Designing a minibinder for proteasome assembly chaperone 3

The target is proteasome assembly chaperone 3 from Aculeata.

Target sequence: MTERSCGIVTNGHHTDIVLRPYSNRTLLIVTHFKKFGTLLMINRESSVNGYSSDVFTIKTLFGSDNNDIHVAARYIAQELNIEKPLLLSIALKDYNVKTLKSIVATVNQIKSW

Starting binder sequence: MSEIKKIKEEIKKVKSEKIKELLEILMEVLSEDDDEELEDMVVDILDKSKKGKNKGFIDAIEKVLQKFFEKLMKAPRKDD

Structure prediction before any mutation:
Amino acid sequence: MTERSCGIVTNGHHTDIVLRPYSNRTLLIVTHFKKFGTLLMINRESSVNGYSSDVFTIKTLFGSDNNDIHVAARYIAQELNIEKPLLLSIALKDYNVKTLKSIVATVNQIKSW
Amino acid sequence: MSEIKKIKEEIKKVKSEKIKELLEILMEVLSEDDDEELEDMVVDILDKSKKGKNKGFIDAIEKVLQKFFEKLMKAPRKDD
Repeated sequence: MTERSCGIVTNGHHTDIVLRPYSNRTLLIVTHFKKFGTLLMINRESSVNGYSSDVFTIKTLFGSDNNDIHVAARYIAQELNIEKPLLLSIALKDYNVKTLKSIVATVNQIKSW
Repeated sequence: MSEIKKIKEEIKKVKSEKIKELLEILMEVLSEDDDEELEDMVVDILDKSKKGKNKGFIDAIEKVLQKFFEKLMKAPRKDD
């Protein structure tokens, strides 16, 4: 199990990224504030025909709960093509699509699936 | 019976389904990280919750989560 971390600059904001695997889920931290922010649990739903679904169950466990955070969480889970449940800690100044694309591109380079 | 199993039994008594799920996930993660300090903090929170101090319960959970977060952000400092 190998933790990966890095920092990137998006839209003038330094974003810290930590990706940590666990046996039954993956933890991803994405933050502009060095703060916990909102914690979400994200699962990909199975298709009845046996193929992977593009439907995700997103549940806010702690912190602020708004549509922008849920849209970002779905986008992240979809673009990372998650296989295990994703525990997401997210604290961003903005949920601009350019910011999310940069985050996803970085995580796709460091992920192990 | 393991101590983690006892903690999970106490978590099941939490009224909030979101907080119950949060604590269950947190205990699984902390157990896998073998973080006894944070596990003990969760035990203390649950013991205090039984005494009817619900207002401070959420603040205590937030403190555990923030401390967990801070340890993860500083993981490279953990030397052999």

All structures and binding effects here are computed, and only experiments could confirm them.

Q: Binder Val29, in helix 1, rests against target Tyr22, while Phe69, in helix 3, sits among target Ile29, Thr31, Lys34, Lys35 and Phe36. What does V29R/F69Q do?

A: Predicted affinity falls sharply, and the mutant cannot be placed reliably on the target. Polar groups probably suit these nonpolar contacts poorly, though either swap could be responsible. The starting binder remains the best design so far, which only an improvement replaces.

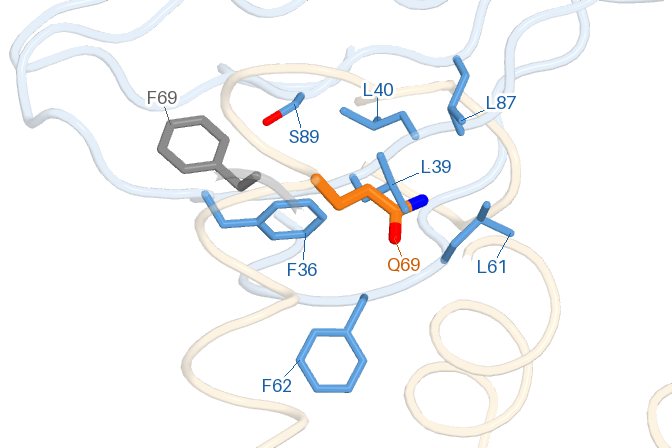
F69Q is overlaid on the earlier pose near target Phe36 and Leu39, with the old side chain gray, the new one orange and target residues blue. Throughout, dashed lines are the polar contacts of just the one model drawn; the text follows the consensus of the predictions, so the two can differ.

Q: One turn from Phe69, binder Leu65 touches target Phe36 and Phe62. How does L65K/F69L fare?

A: The pair is predicted to destabilize the complex severely, leaving no trustworthy binding geometry. A charge beside two aromatic rings, the loss of the binder's own ring, or both may be the cause.

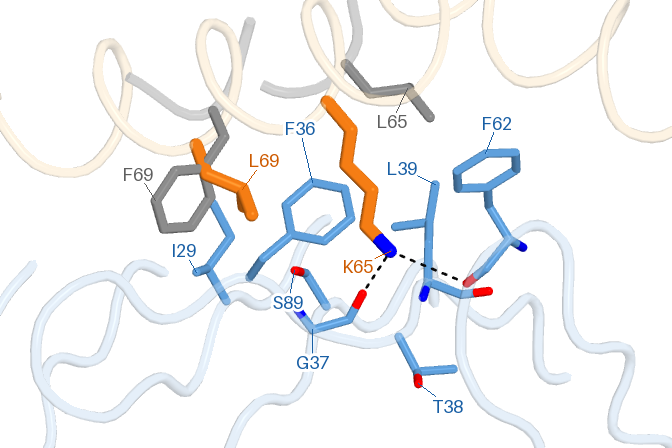
L65K/F69L is shown with target Ile29, Phe36 and Phe62.

Q: Binder Lys18, in helix 1, grazes target Thr60, Leu61 and Asp65, and Glu62, in helix 3, leans on target Phe62. What follows from K18N/E62D?

A: Predicted affinity holds about steady. Asn18 hydrogen-bonds to the backbone of target Thr60 and Asp62 still reaches target Phe62, while binder Leu72 loses target Ile29.

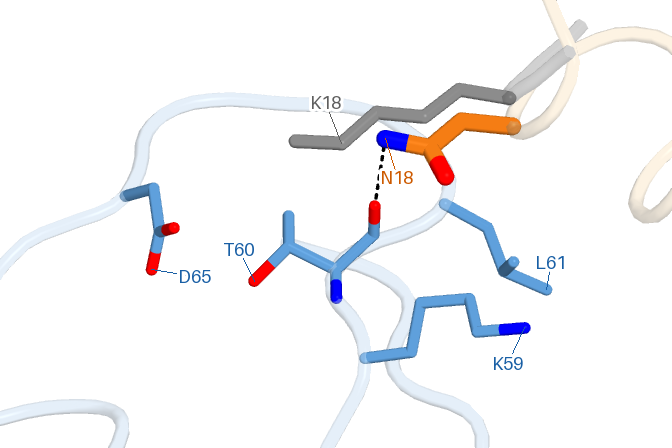
K18N appears beside target Lys59, Thr60 and Leu61.

Q: What about L65Y/A75T, which alters the leucine against target Phe36 and Phe62 and a loop alanine that skims target Glu3?

A: The modelled interface is about as good as before. Tyr65 keeps both partners and adds target Leu39, so a ring seems to fit, while Thr75 stays peripheral. Binder Phe69 gains contacts, but Glu21, Asp33 and Phe68 lose some.

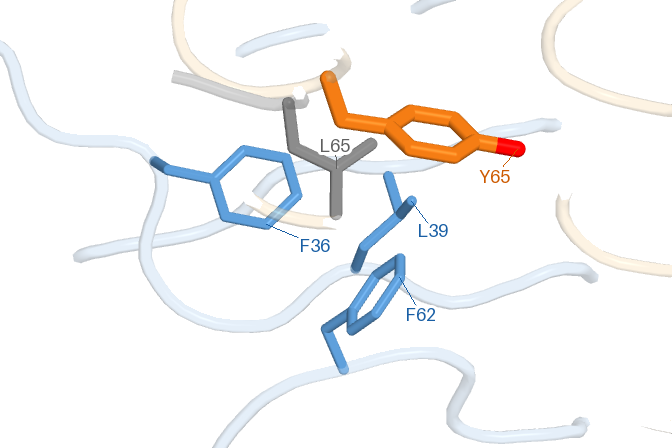
L65Y is shown among target Phe36, Leu39 and Phe62.

Q: Binder Glu28, in helix 1, forms a salt bridge with target Arg25. What if E28Q/L65V neutralizes it and shortens the leucine against target Phe36 and Phe62?

A: Predicted affinity falls. Gln28 trades the bridge for a hydrogen bond to target Asn24, and Val65 reaches only Phe36. Lost charge pairing and looser packing could both contribute.

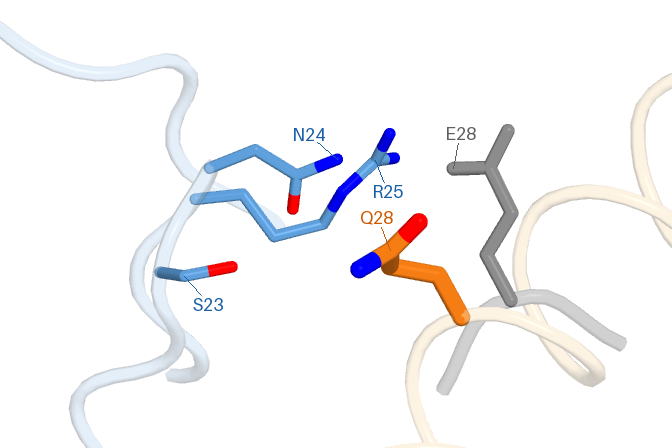
E28Q appears with target Asn24 and Arg25.

Q: In helix 3, binder Ile58 contacts target Phe62, and Phe69 meets the patch around target Thr31 and Phe36. What comes of I58Q/F69Y?

A: Predicted affinity hardly moves. Gln58 only brushes Phe62, whereas Tyr69 keeps all the old ring's partners, suggesting that the patch tolerates a hydroxyl.

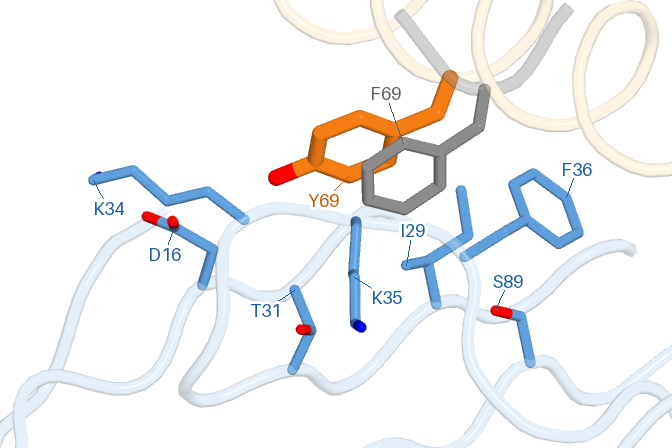
F69Y is shown with target Ile29, Thr31 and Phe36.

Q: Binder Asp33, in helix 1, pairs with target Arg20 and hydrogen-bonds to target Tyr22. What happens when D33I/F69E replaces both it and the ring beside target Phe36?

A: The modelled interface deteriorates badly, and no dependable pose emerges. Isoleucine cannot make those polar bonds, and glutamate brings charge to a partly hydrophobic patch. Either might account for the result.

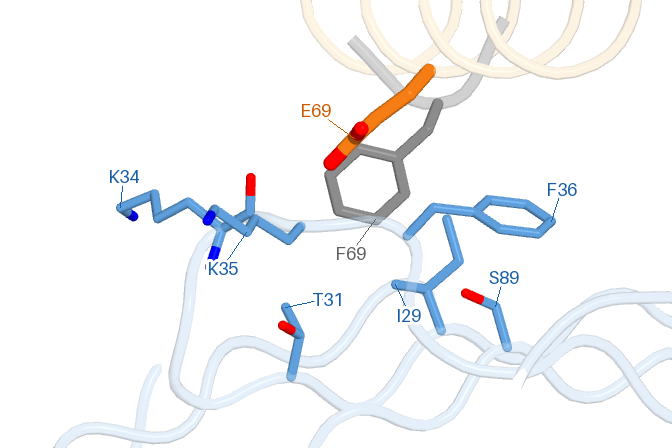
F69E is overlaid on the earlier pose near target Lys34, Lys35 and Phe36.

Q: Binder Glu28 pairs with target Arg25, and Phe68, in helix 3, lies against target Leu27. How does E28Y/F68I compare?

A: It is predicted to destabilize the complex. Tyr28 touches target Tyr22 and hydrogen-bonds to target Ser23 and Asn24, but the salt bridge is gone and Ile68 finds no lasting partner. The new bonds apparently cannot offset the losses.

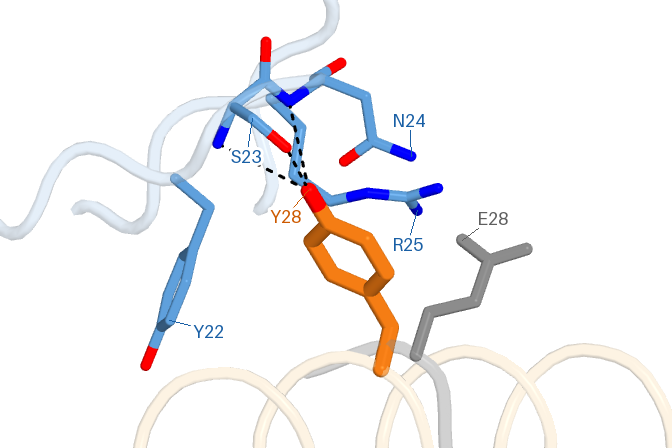
E28Y appears beside target Tyr22, Ser23, Asn24 and Arg25.

Q: K18N/F69Y combines two earlier swaps, at the lysine grazing target Thr60 and the ring against target Phe36. What do they do together?

A: Predicted affinity rises, and this mutant becomes the best design so far. Asn18 hydrogen-bonds to the Thr60 backbone and nestles against target Lys59 and Leu61, while Tyr69 preserves the ring's contacts. The short amide may fit this strand better than a flexible lysine. Still, each swap appeared earlier in a neutral pair, so neither earns the credit alone.

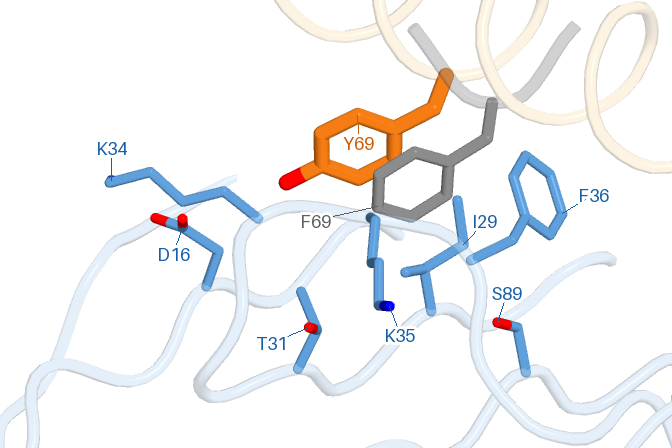
F69Y is shown among target Ile29, Thr31, Lys34, Lys35 and Phe36.

Q: Binder Val29 touches target Tyr22, and loop residue Ala75 now has no stable partner. What does adding V29I/A75S do?

A: The modelled interface improves, and both swaps are carried forward with K18N/F69Y. Binder Ile29 stays on Tyr22 and Ser75 remains free. Binder Leu22 gains target Leu39, while Ile25 loses target Met41. The larger isoleucine may cover the tyrosine better, but the contacts do not settle the cause.

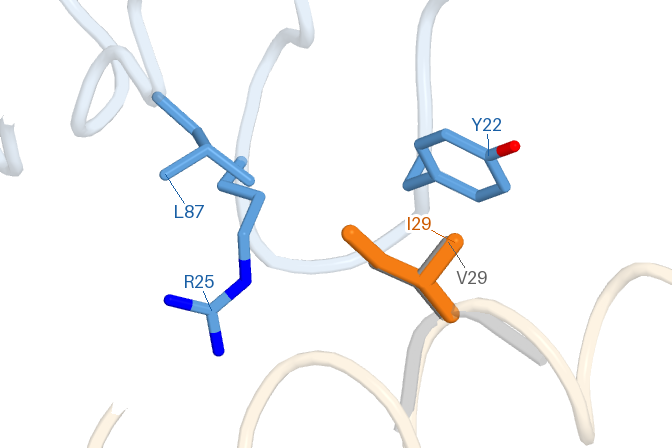
V29I appears with target Tyr22, Arg25 and Leu87.

Q: In helix 1, binder Ile25 lies along target Arg25, and Glu32 touches target Tyr22 and hydrogen-bonds to the side chain and backbone of target Ser23. What is the effect of I25D/E32V?

A: Predicted affinity falls steeply. Asp25 gains a salt bridge to Arg25, but Val32, now against target Met1 and Tyr22, cannot bond to Ser23, and binder Asn18 loses its contacts. Those losses probably outweigh the new charge pair.

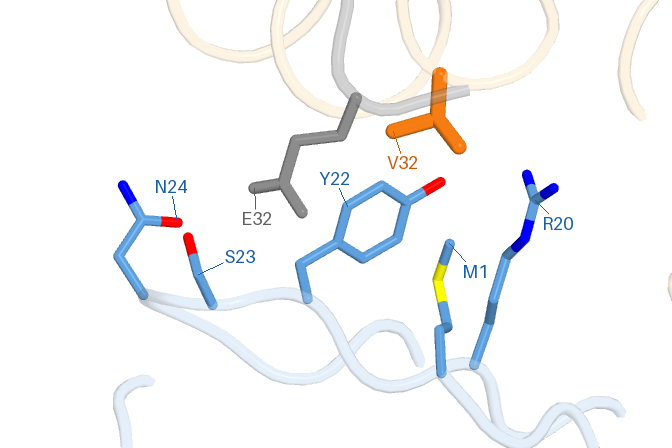
E32V is shown near target Met1, Tyr22 and Ser23.

Q: Binder loop residues Met1 and Pro76 make no persistent contact with the target. Does M1Q/P76I matter?

A: Predicted affinity is essentially unchanged. Gln1 stays free and Ile76 reaches target Glu3, Ser5 and Val18. Binder Asp79 also approaches Glu3, and their like charges may cancel any benefit.

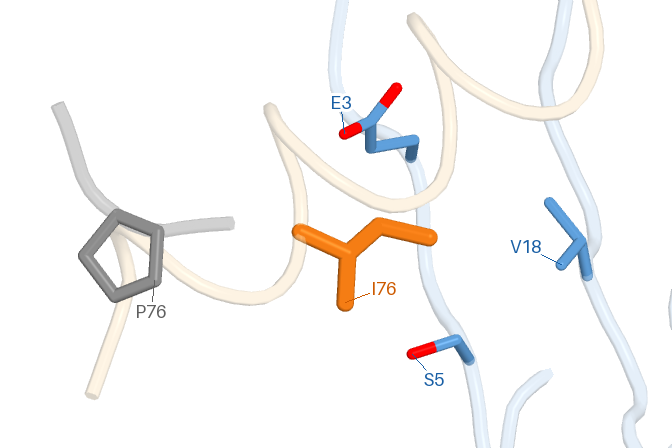
P76I appears near target Glu3, Ser5 and Val18, with the old binder overlaid on the new pose.

Q: And M1Q/D79N, again at two binder loop positions without stable partners?

A: The modelled interface is neither better nor worse. Asn79 meets target Thr2, but a contact between chain ends is perhaps too mobile to add much.

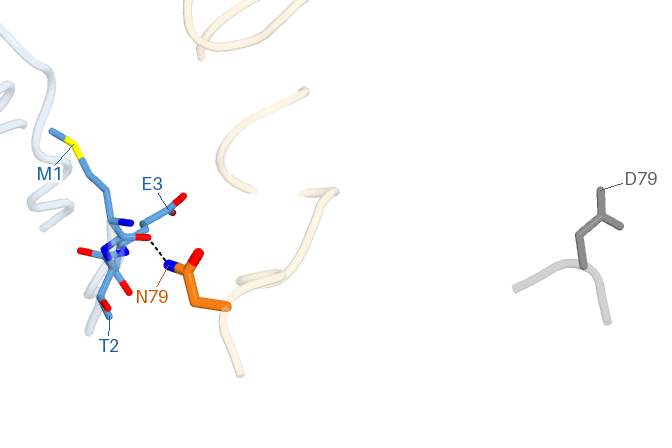
D79N appears near target Thr2 and Glu3, with the old binder overlaid on the new pose.

Q: In helix 1, binder Ile7 has no regular target contact, while Glu28 pairs with target Arg25. What does I7L/E28D change?

A: Predicted affinity stays level. Leu7 remains off the interface and Asp28 keeps the salt bridge, suggesting that charge matters more than length here.

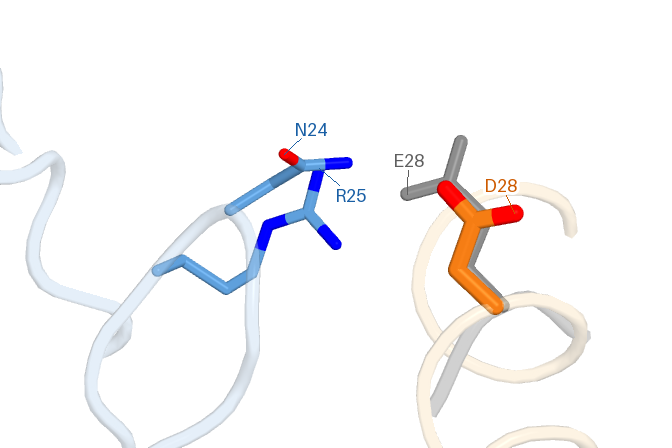
E28D is shown beside target Asn24 and Arg25.

Q: Binder Ile19, in helix 1, brushes target Leu61, and Glu32 bonds to target Ser23. How does I19L/E32S turn out?

A: It is predicted to destabilize the complex greatly. Leu19 has no lasting contact, Ser32 only skims target Arg20 and Tyr22, and binder Leu22 loses target Leu39 and Leu61. Serine seems too short to reach Ser23. Both mutants lacking Glu32 point to those bonds, though neither isolates them.

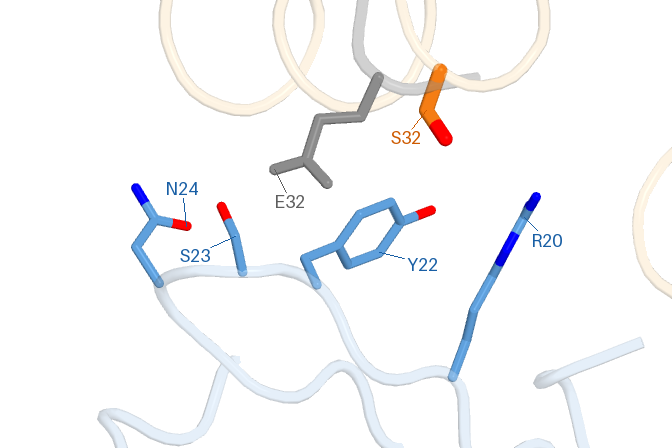
E32S appears with target Arg20, Tyr22 and Ser23.

Q: In helix 1, binder Glu21 forms a salt bridge with target Lys59, and Leu22 sits against target Leu39, Leu61 and Phe62. What results from E21Q/L22W?

A: The modelled interface deteriorates. Gln21 replaces the bridge with a hydrogen bond, and Trp22 gains target Leu87 but loses Phe62. Weaker electrostatic attraction or an awkwardly bulky ring could explain it.

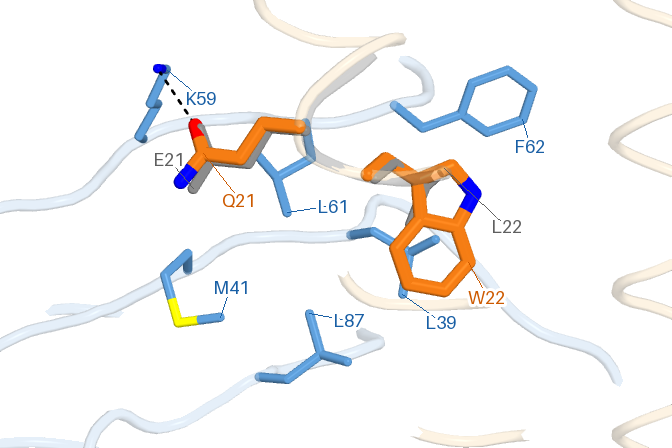
E21Q/L22W is shown with target Lys59, Leu61, Phe62 and Leu87.

The best design overall carries K18N/V29I/F69Y/A75S, with a confidently modelled interface and predicted affinity far above that of the start.

Final binder sequence: MSEIKKIKEEIKKVKSENIKELLEILMEILSEDDDEELEDMVVDILDKSKKGKNKGFIDAIEKVLQKFYEKLMKSPRKDD

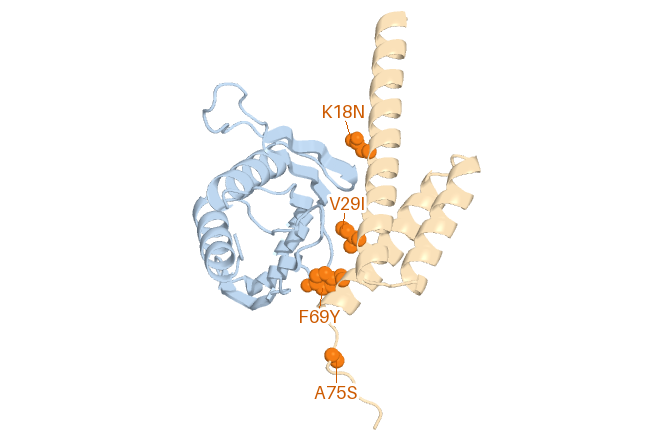
The whole final complex has the target in pale blue, the binder in pale orange and the changed side chains as orange spheres.

On binder helix 1, the predictions favor acidic side chains at 21, 28 and 33, facing target Lys59, Arg25 and Arg20, with aspartate tolerated at 28. They also favor Glu32 bonding to target Ser23 and Asn18 bonding to the backbone of target Thr60. Between these, aliphatic Leu22, Ile25 and Ile29 supply the packing.

On helix 3, they favor a large, mostly nonpolar residue at 65 spanning target Phe36 and Phe62, phenylalanine at 68 against target Leu27, and an aromatic ring at 69, which is tyrosine in the best design. Extra contacts from the binder's tail bring little predicted gain.

Although paired swaps leave individual effects uncertain, the predictions argue against adding charge at the packing positions, shrinking the helix 3 residues at 65, 68 and 69, and giving up the salt bridges or the bonds to target Ser23.